Mutational analysis of a nanobody against a bacterial HNH domain-containing protein

The target is a bacterial HNH domain-containing protein, or possibly one domain of it, with the sequence: MAYKNIEDRKAASKRHYYANKLKYLERNQKYRKYIKDLVRDIKEKTPCADCGVNYPYYVMDFDHLENQEKSNIISFFAQTGRVGALKLELAKCEVVCSNCHRARTHKRLE

The starting nanobody (VHH), numbered sequentially along its chain, is: DVQLQESGGGSVQAGGSLTLSCTASGLNVINLLMGWYRQAPGKERELIATIVPYGITIYKDSVQGRFIITRDNTGDNTKSTVTLQMNRLKPEDTAVYYCNTEHRSRGEETWGQGTRVTVSS

Computed backbone of the complex, before any changes:
Amino acid sequence: MAYKNIEDRKAASKRHYYANKLKYLERNQKYRKYIKDLVRDIKEKTPCADCGVNYPYYVMDFDHLENQEKSNIISFFAQTGRVGALKLELAKCEVVCSNCHRARTHKRLE
Amino acid sequence: DVQLQESGGGSVQAGGSLTLSCTASGLNVINLLMGWYRQAPGKERELIATIVPYGITIYKDSVQGRFIITRDNTGDNTKSTVTLQMNRLKPEDTAVYYCNTEHRSRGEETWGQGTRVTVSS
């Protein structure tokens, strides 16, 4: 009696797990597509901050800038709480082409 | 060396609309942070609307839903124009409005001369 009830409970819990897992995977796939499309769109529309040239998205990088907390505009953006963490972090970045990004990285190590 | 040119402003009755414009000129100006501040008589200058990188707009609560900020860039990346459409204006919107830019890497700011907006009740 108790052992049979335990096996029934395990079976029900397993069914609930797999039903919820599919919904979770679908949500994650939509979110990954959203991020991918957002990142690609930004890179395609934004010229390199250093050389000013527009390149295909696969040539462009996000370069994370230091000391962005000193910006009144970035601080205002952060304080409103109306945007997600991804957009806040992107707001702290510049778009640079691969060559300029490598040059920036080298200068920072000197 | 960023140069700002502001236009628009003036006097309007409560409930009316005005459009402010600010054009930034220089090298790679489309990567600047840009926003609008205002300073009412006897008050400190406050940031009220900004368009952060990649087209995200943020507003102070007092203007949310009434003001619309947009940004247009030239294809050669030497000019960027930010427009503030101000709708359903109230007497408390009376202030001098300033365009502001921030350089991303250097943190340097450039300010417009200020544009007076007067809203009569």
């Amino acid at each position: 009696m108790a052992y049979k009830n335990i096996e029934d409970r395990k079976a029900a819990s397993k069914r609930h797990y797999y039903a919820n897992k599919l919904k979770y995977l679908e949500r994650n796939q939509k979110y990954r597509k959203y991020i991918k499309d957002l990142v690609r769109d930004i890179k395609e529309k934004t010229p390199c901050a250093d050389c000013g040239v527009n390149y295909p998205y696969y040539v462009m990088d996000f370069d994370h800038l230091e000391n962005q907390e000193k910006s009144n505009i970035i601080s205002f953006f952060a304080q409103t709480g109306r945007v997600g963490a991804l957009k806040l972090e992107l707001a702290k970045c510049e778009v640079v082409c691969s060559n300029c990004h490598r040059a920036r990285t080298h200068k920072r190590l000197e | 060396d960023v140069q700002l040119q502001e236009s628009g402003g003036g006097s309007v009755q409560a409930g009316g609309s005005l459009t402010l414009s600010c054009t930034a000129s220089g090298l790679n100006v489309i990567n600047l942070l840009m926003g609008w501040y205002r300073q009412a008589p006897g008050k400190e200058r406050e940031l009220i609307a900004t368009i952060v990188p990649y087209g995200i707009t943020i507003y102070k609560d007092s203007v949310q839903g009434r003001f619309i900020i947009t940004r247009d860039n030239t294809g050669d990346n030497t000019k960027s124009t930010v427009t503030l459409q101000m709708n359903r204006l109230k007497p408390e919107d009376t202030a001098v409005y300033y365009c502001n830019t921030e350089h991303r890497s250097r943190g340097e700011e450039t300010w417009g001369q200020g544009t007076r907006v007067t809203v009569s009740s």

All structures and effects described here are model predictions, and none has been tested by experiment.

Introducing Y54I+I58Y+E102S+R104K into the binder greatly lowers its predicted affinity for the target. In the starting design, Y54 of CDR2 lies against target I42, L90 and V95, and I58 against F76, F77, T80 and V83. In CDR3, E102 hydrogen-bonds to target S71 and R104 to the backbone of A91 and C93. The candidate has no reliable pose, so the loss cannot be assigned to any one mutation, and the starting design remains the best design so far.

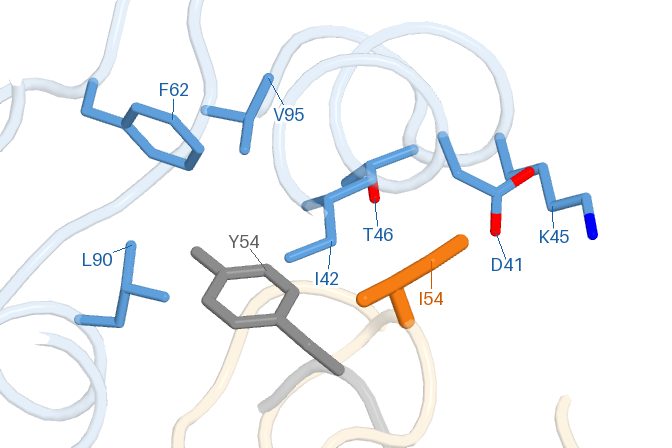
Y54I near target I42, L90 and V95, with the old side chain gray, the new one orange and target residues blue. These views use one predicted model apiece and draw its polar contacts as dashes; the text follows the consensus of the predictions, so the two can differ.

Binding with L33M+R104E is predicted to worsen sharply. L33 of CDR1 normally rests on target I73 and I74, while binder R104 lies against L65 and E94. No dependable pose emerges, but reversing the charge beside the acidic E94 is a plausible cause. The candidate is discarded.

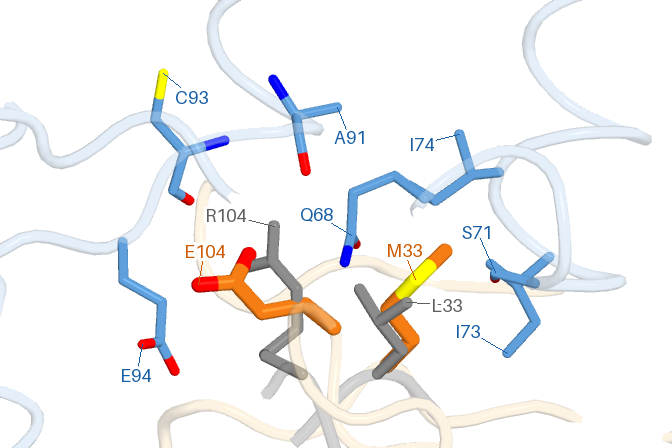
L33M+R104E laid onto the earlier pose, near target I73, I74 and E94.

If I30L+N31H+L33F+I56N is made, predicted binding to the target is much poorer. In CDR1, I30 and N31 lose their established places beside target P47 and A49 as the pose becomes uncertain. Phenylalanine adds bulk where L33 meets target I73, and asparagine puts a polar group where I56 of CDR2 meets F77 and K87. Either could be unfavorable, and none of the mutations is kept.

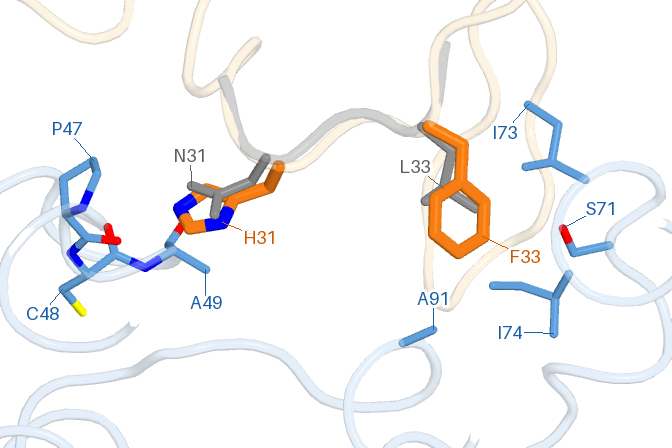
N31H+L33F laid onto the earlier pose, near target P47, A49 and I73.

Introducing V52P+S105H lowers the predicted affinity. V52 of CDR2 contacts target F77, whereas proline contacts A91. In CDR3, histidine gives up the hydrogen bond from S105 to target E94 and lies against the target's R104. The pose shifts, and binder L33 and L47 both leave target I73. New backbone hydrogen bonds elsewhere apparently do not make up for this hydrophobic loss, and the starting design is retained.

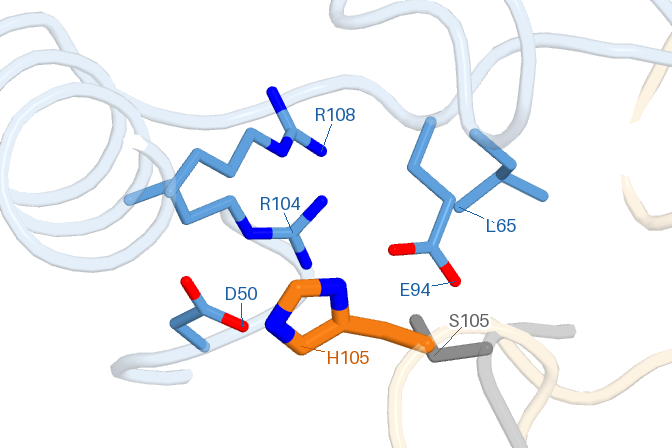
S105H near target L65, E94 and R104.

Binding with G35R+Y54W+N100Y+E102G is expected to worsen. G35 of CDR1 and N100 of CDR3 only graze target I73, and both become far larger, which may crowd that region. Tryptophan also enlarges position 54, while glycine removes the side chain that bonds to target S71. Without a reliable pose these explanations remain tentative, and the candidate is set aside.

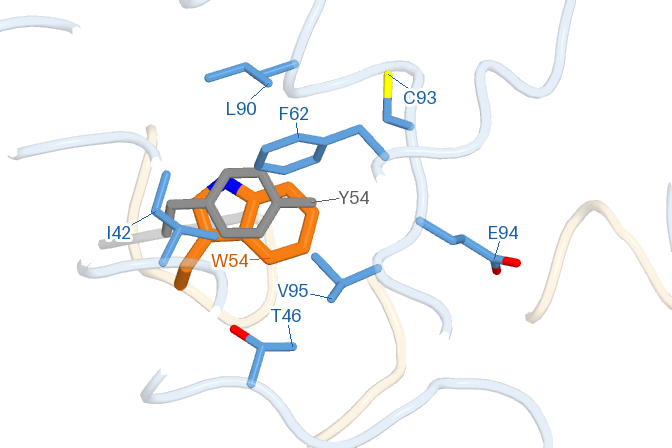
Y54W near target I42, L90 and V95.

If L33P+I56D is made, binding is likely to be far poorer. Both mutations replace hydrophobic side chains, which lie on target I73 and I74 and on F77 and K87, respectively. Proline may distort the CDR1 backbone, and aspartate may suit the F77 ring poorly despite the nearby lysine. The model cannot place this candidate with confidence, and it is dropped.

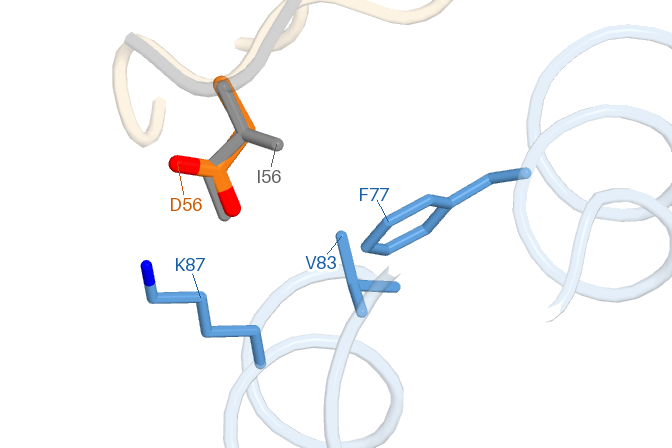
I56D laid onto the earlier pose, near target F77, V83 and K87.

Introducing V52I+R104P greatly reduces the computed affinity. Isoleucine adds a little bulk beside target F77. Proline is the more drastic change, since it cannot reproduce the arginine's hydrogen bonds to the backbone of target A91 and C93 and also constrains CDR3. With no trustworthy pose the two effects cannot be separated, and neither mutation is retained.

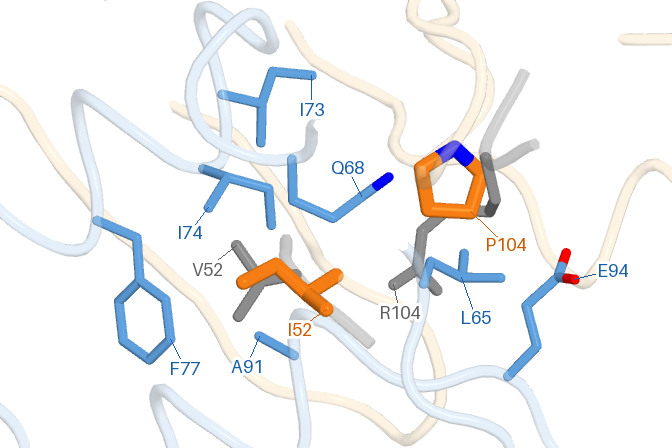
V52I+R104P laid onto the earlier pose, near target F77, A91 and E94.

Binding with T57I+I58E is predicted to improve. Glutamate at this CDR2 position preserves the isoleucine's contacts with target F76, F77, T80 and V83, and adds a hydrogen bond to T80 and a salt bridge with R82, although binder Q64 loses its bond to R82. The acid appears well suited to a site where a hydrophobic patch meets a positive charge. I57 only brushes target F77, but its contribution is not isolated. Both mutations are carried forward in the new best design so far.

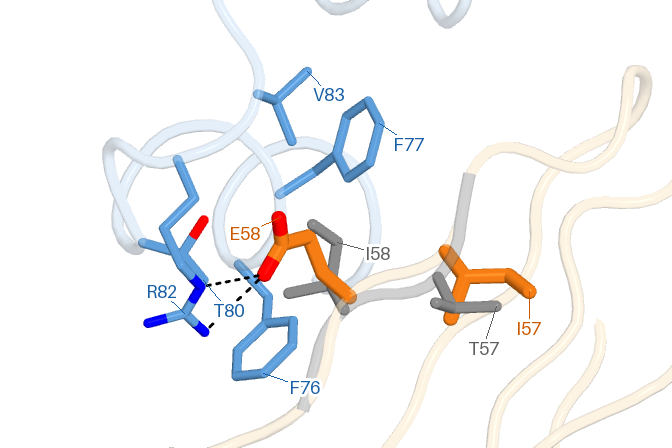
T57I+I58E near target F76, F77, T80, R82 and V83.

If N28V+L33I+V52A+Y59H is made, modelled binding is much poorer. N28 of CDR1 hydrogen-bonds to the backbone of target C48 and A49, which a valine side chain cannot do. The other mutations reshape the contact with target I73 and I74, shrink position 52 and alter the CDR2 residue whose backbone bonds to R82. No reliable pose distinguishes these effects, and the candidate is rejected.

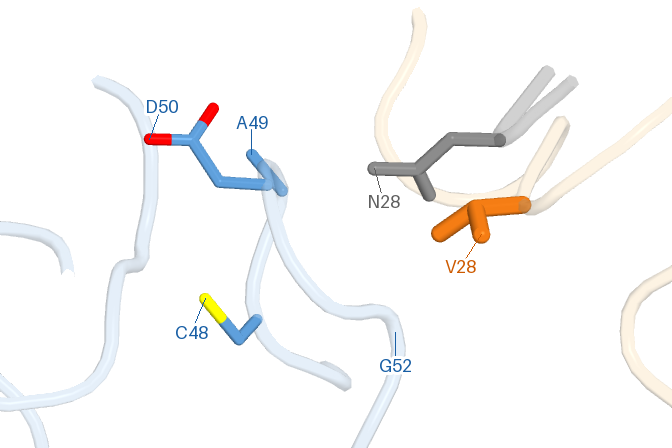
N28V near target C48, A49, D50 and G52.

Introducing L33I+M34L+Y54T+E58G sharply lowers the predicted affinity. Glycine removes the side chain that engages target T80 and R82, and threonine is much shorter than the tyrosine that reaches I42, L90 and V95. Both CDR1 mutations lie near target I73, which M34 scarcely contacts. The pose is again uncertain, so the loss of CDR2 contacts is only a possible explanation. The mutations are not adopted.

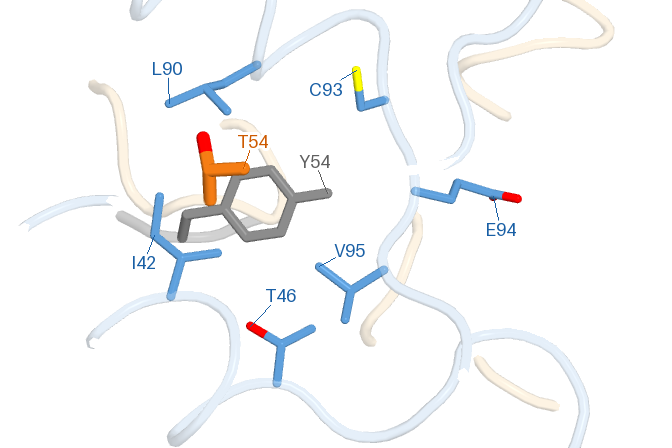
Y54T laid onto the earlier pose, near target I42, L90 and V95.

Binding with I30Y+H103W is expected to improve. Y30 lies on target P47 as the isoleucine did, and aromatic rings often stack well against proline. W103 in CDR3 lightly touches target E94, whereas the histidine had no persistent contact. Binder N31 and the backbone of S105 also gain hydrogen bonds to E94, so part of the benefit may be indirect. The pair joins T57I+I58E in the best design so far.

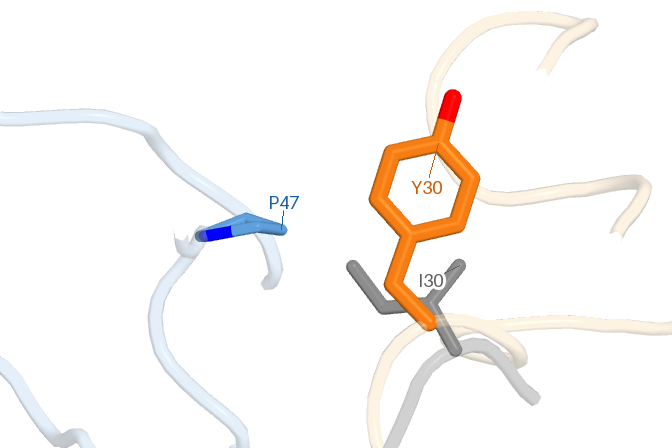
I30Y beside target P47.

If N31S+E58Q is made, binding is likely to be poorer. Serine stays against target A49 but no longer reaches E94. Glutamine retains the glutamate's packing and hydrogen-bonds to target T80 and R82, yet cannot form the salt bridge. This suggests that the charge matters, although the change in CDR1 could also account for the result. Neither mutation is kept.

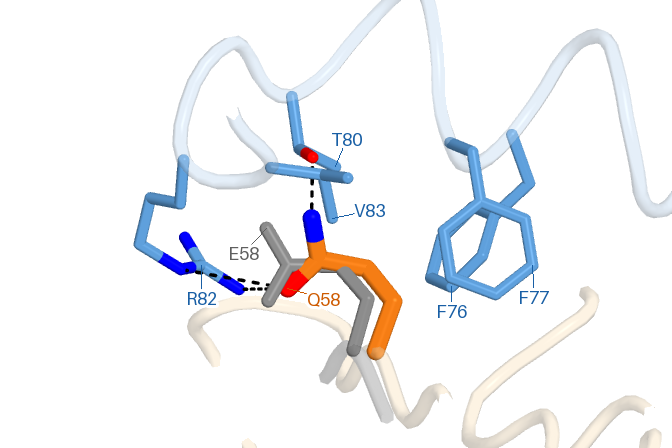
E58Q near target F77, T80 and R82.

Introducing N28L+Y30T+Y54L+R104K lowers the computed affinity. L28 loses the hydrogen bond to the backbone of target A49, and T30 makes only glancing contact with P47. L54 still meets target I42 but gives up V95 and the bond to C93. Lysine, in contrast, preserves the arginine's bonds to the backbone of target A91 and C93. The contacts therefore point more toward CDR1 and CDR2 than CDR3, and the best design so far is unchanged.

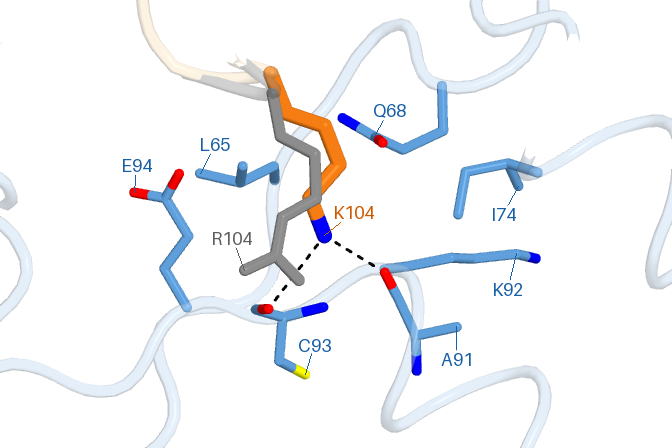
R104K near target L65, Q68, A91, C93 and E94.

Binding with Y30I+L32R+E58I+W103H is predicted to worsen greatly. This candidate restores the starting residues at positions 30, 58 and 103 and adds a CDR1 arginine that finds no lasting partner. I58 covers the hydrophobic patch but forfeits the polar bonds to target T80 and R82, and binder N31 loses its hold on E94. Undoing earlier gains probably explains much of the decline, though R32 may also contribute. The candidate is discarded.

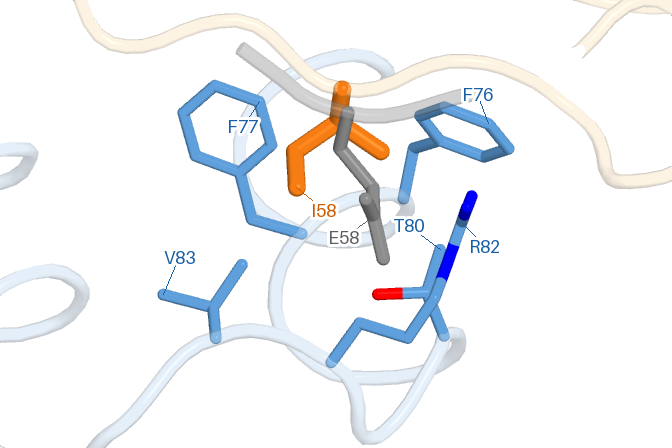
E58I near target F76, F77, T80, R82 and V83.

If T50I+E58D+E102Q+E109Q is made, binding is likely to be better. I50 in CDR2 keeps the threonine's contacts with target I73 and F76 and extends to F77, a good chemical match for this nonpolar surface. The shorter D58 leaves target F76 but retains the hydrogen bond to T80 and the salt bridge with R82. In CDR3, neither glutamine makes a lasting contact, so the bonds from E102 to target S71, N72 and I73 appear dispensable here. Binder N31 exchanges its bond to target E94 for one to the backbone of P47. No single mutation can be credited, and all four enter the best design so far.

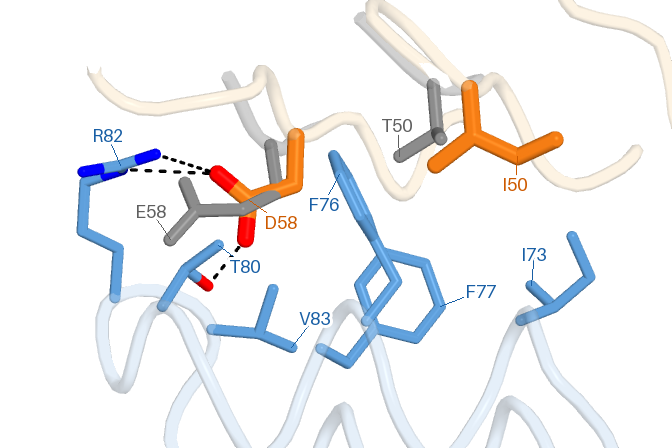
T50I+E58D near target I73, F76, F77, T80 and R82.

Introducing Y54E+I57L leaves the predicted affinity about the same. E54 retains contact with target I42 but loses L90, V95 and the tyrosine's backbone hydrogen bonds, while L57 remains at the margin of the interface. The contacts do not explain why so large a change is tolerated, but the result indicates that tyrosine is not essential at position 54. The best design so far stays as it is.

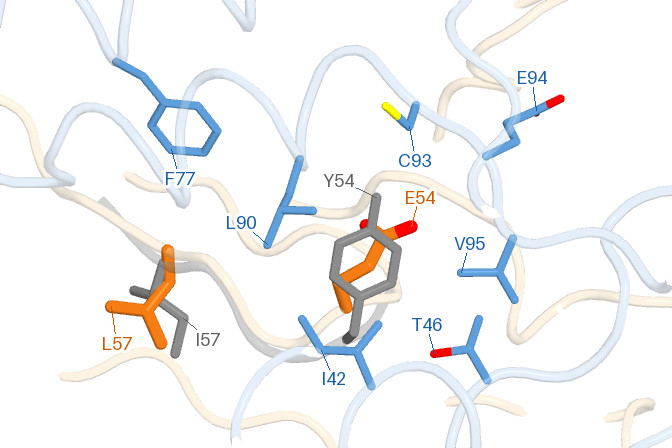
Y54E+I57L near target I42, F77, L90 and V95.

Binding with I57T+D58I is expected to worsen. Both positions return to their starting residues. I58 regains target F76 but loses the bonds to T80 and R82, T57 has no stable contact, and binder I56 leaves F77 and V83. This mirrors the gain from T57I+I58E and supports an acid at position 58, although position 57 again changes with it. I57 and D58 are retained.

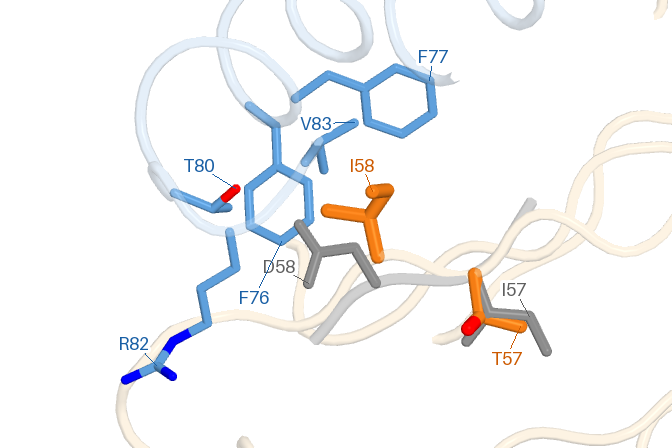
I57T+D58I near target F76, F77, T80, R82 and V83.

If Y54F+I56W is made, binding is likely to be comparable. Lacking the hydroxyl, F54 loses the hydrogen bonds to the backbone of target L90 and C93, but it stays on I42 and V95 and reaches F62. W56 trades target F77 and V83 for L38, I42, L90 and A91 while remaining against K87. The new packing may offset what is lost, and the mutations are not carried forward.

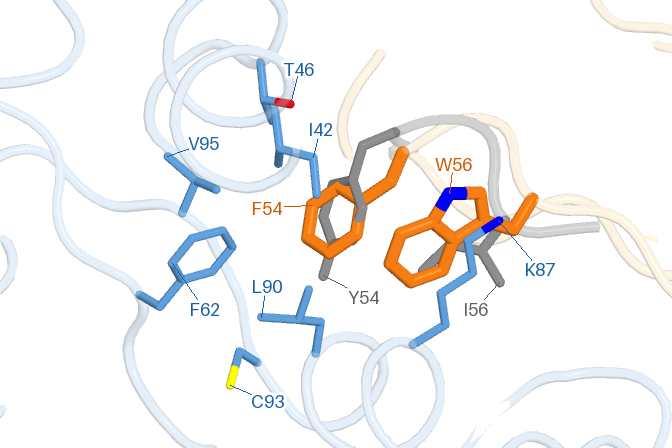
Y54F+I56W near target I42, F62, K87, L90 and V95.

Introducing N31L+L33Q+I57S+S105A greatly lowers the predicted affinity. L31 cannot maintain the hydrogen bond to the backbone of target P47, and A105 loses the one to E94. Q33 still contacts target I73 but sets a polar amide against it, while S57 remains peripheral. Binder N28 also loses its bonds to the backbone of target C48 and A49, suggesting a broader disturbance of CDR1. The candidate is rejected.

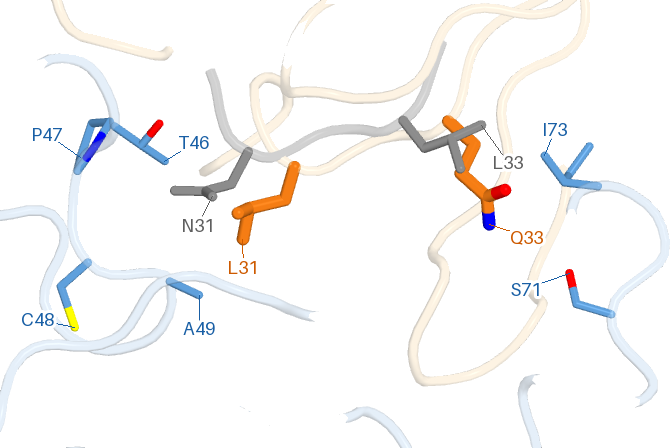
N31L+L33Q near target P47, C48, A49 and I73.

The best design overall carries I30Y+T50I+T57I+I58D+E102Q+H103W+E109Q. It is predicted to bind far better than the starting nanobody, with moderate confidence in the modelled interface. Its sequence is: DVQLQESGGGSVQAGGSLTLSCTASGLNVYNLLMGWYRQAPGKERELIAIIVPYGIIDYKDSVQGRFIITRDNTGDNTKSTVTLQMNRLKPEDTAVYYCNTQWRSRGEQTWGQGTRVTVSS

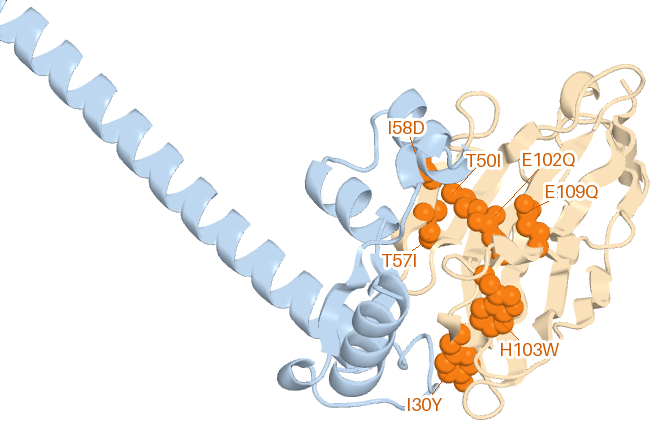
The final complex, with the target pale blue, the binder pale orange and side chains that differ from the start shown as orange spheres.

Taken together, the predictions favor a binder that covers target I73, F76 and F77 with hydrophobic side chains, supplied here by L33, L47, I50, V52 and I56. At the edge of this patch they favor aspartate or glutamate at binder position 58, alongside I57, to pair with target R82 and hydrogen-bond to T80. Binder D61 and Q64 also engage R82. Along the target loop from P47 to A49, the preferred arrangement is tyrosine at binder position 30, with asparagines at 28 and 31 bonding to the backbone. In CDR3 it is W103, followed by R104 reaching the backbone of target A91 and S105 bonding to E94. Binder position 54 is more permissive, accepting phenylalanine or glutamate in the combinations examined, and glutamate is not required at 102.

The predictions argue against a neutral residue at binder position 58, the loss of either CDR1 asparagine, an acid or proline at 104, and a small polar residue at 56. Every candidate that replaces L33 is also predicted to bind far worse. Because all of these mutations occur in combination, the preferences are inferences from patterns across candidates rather than established effects of single residues.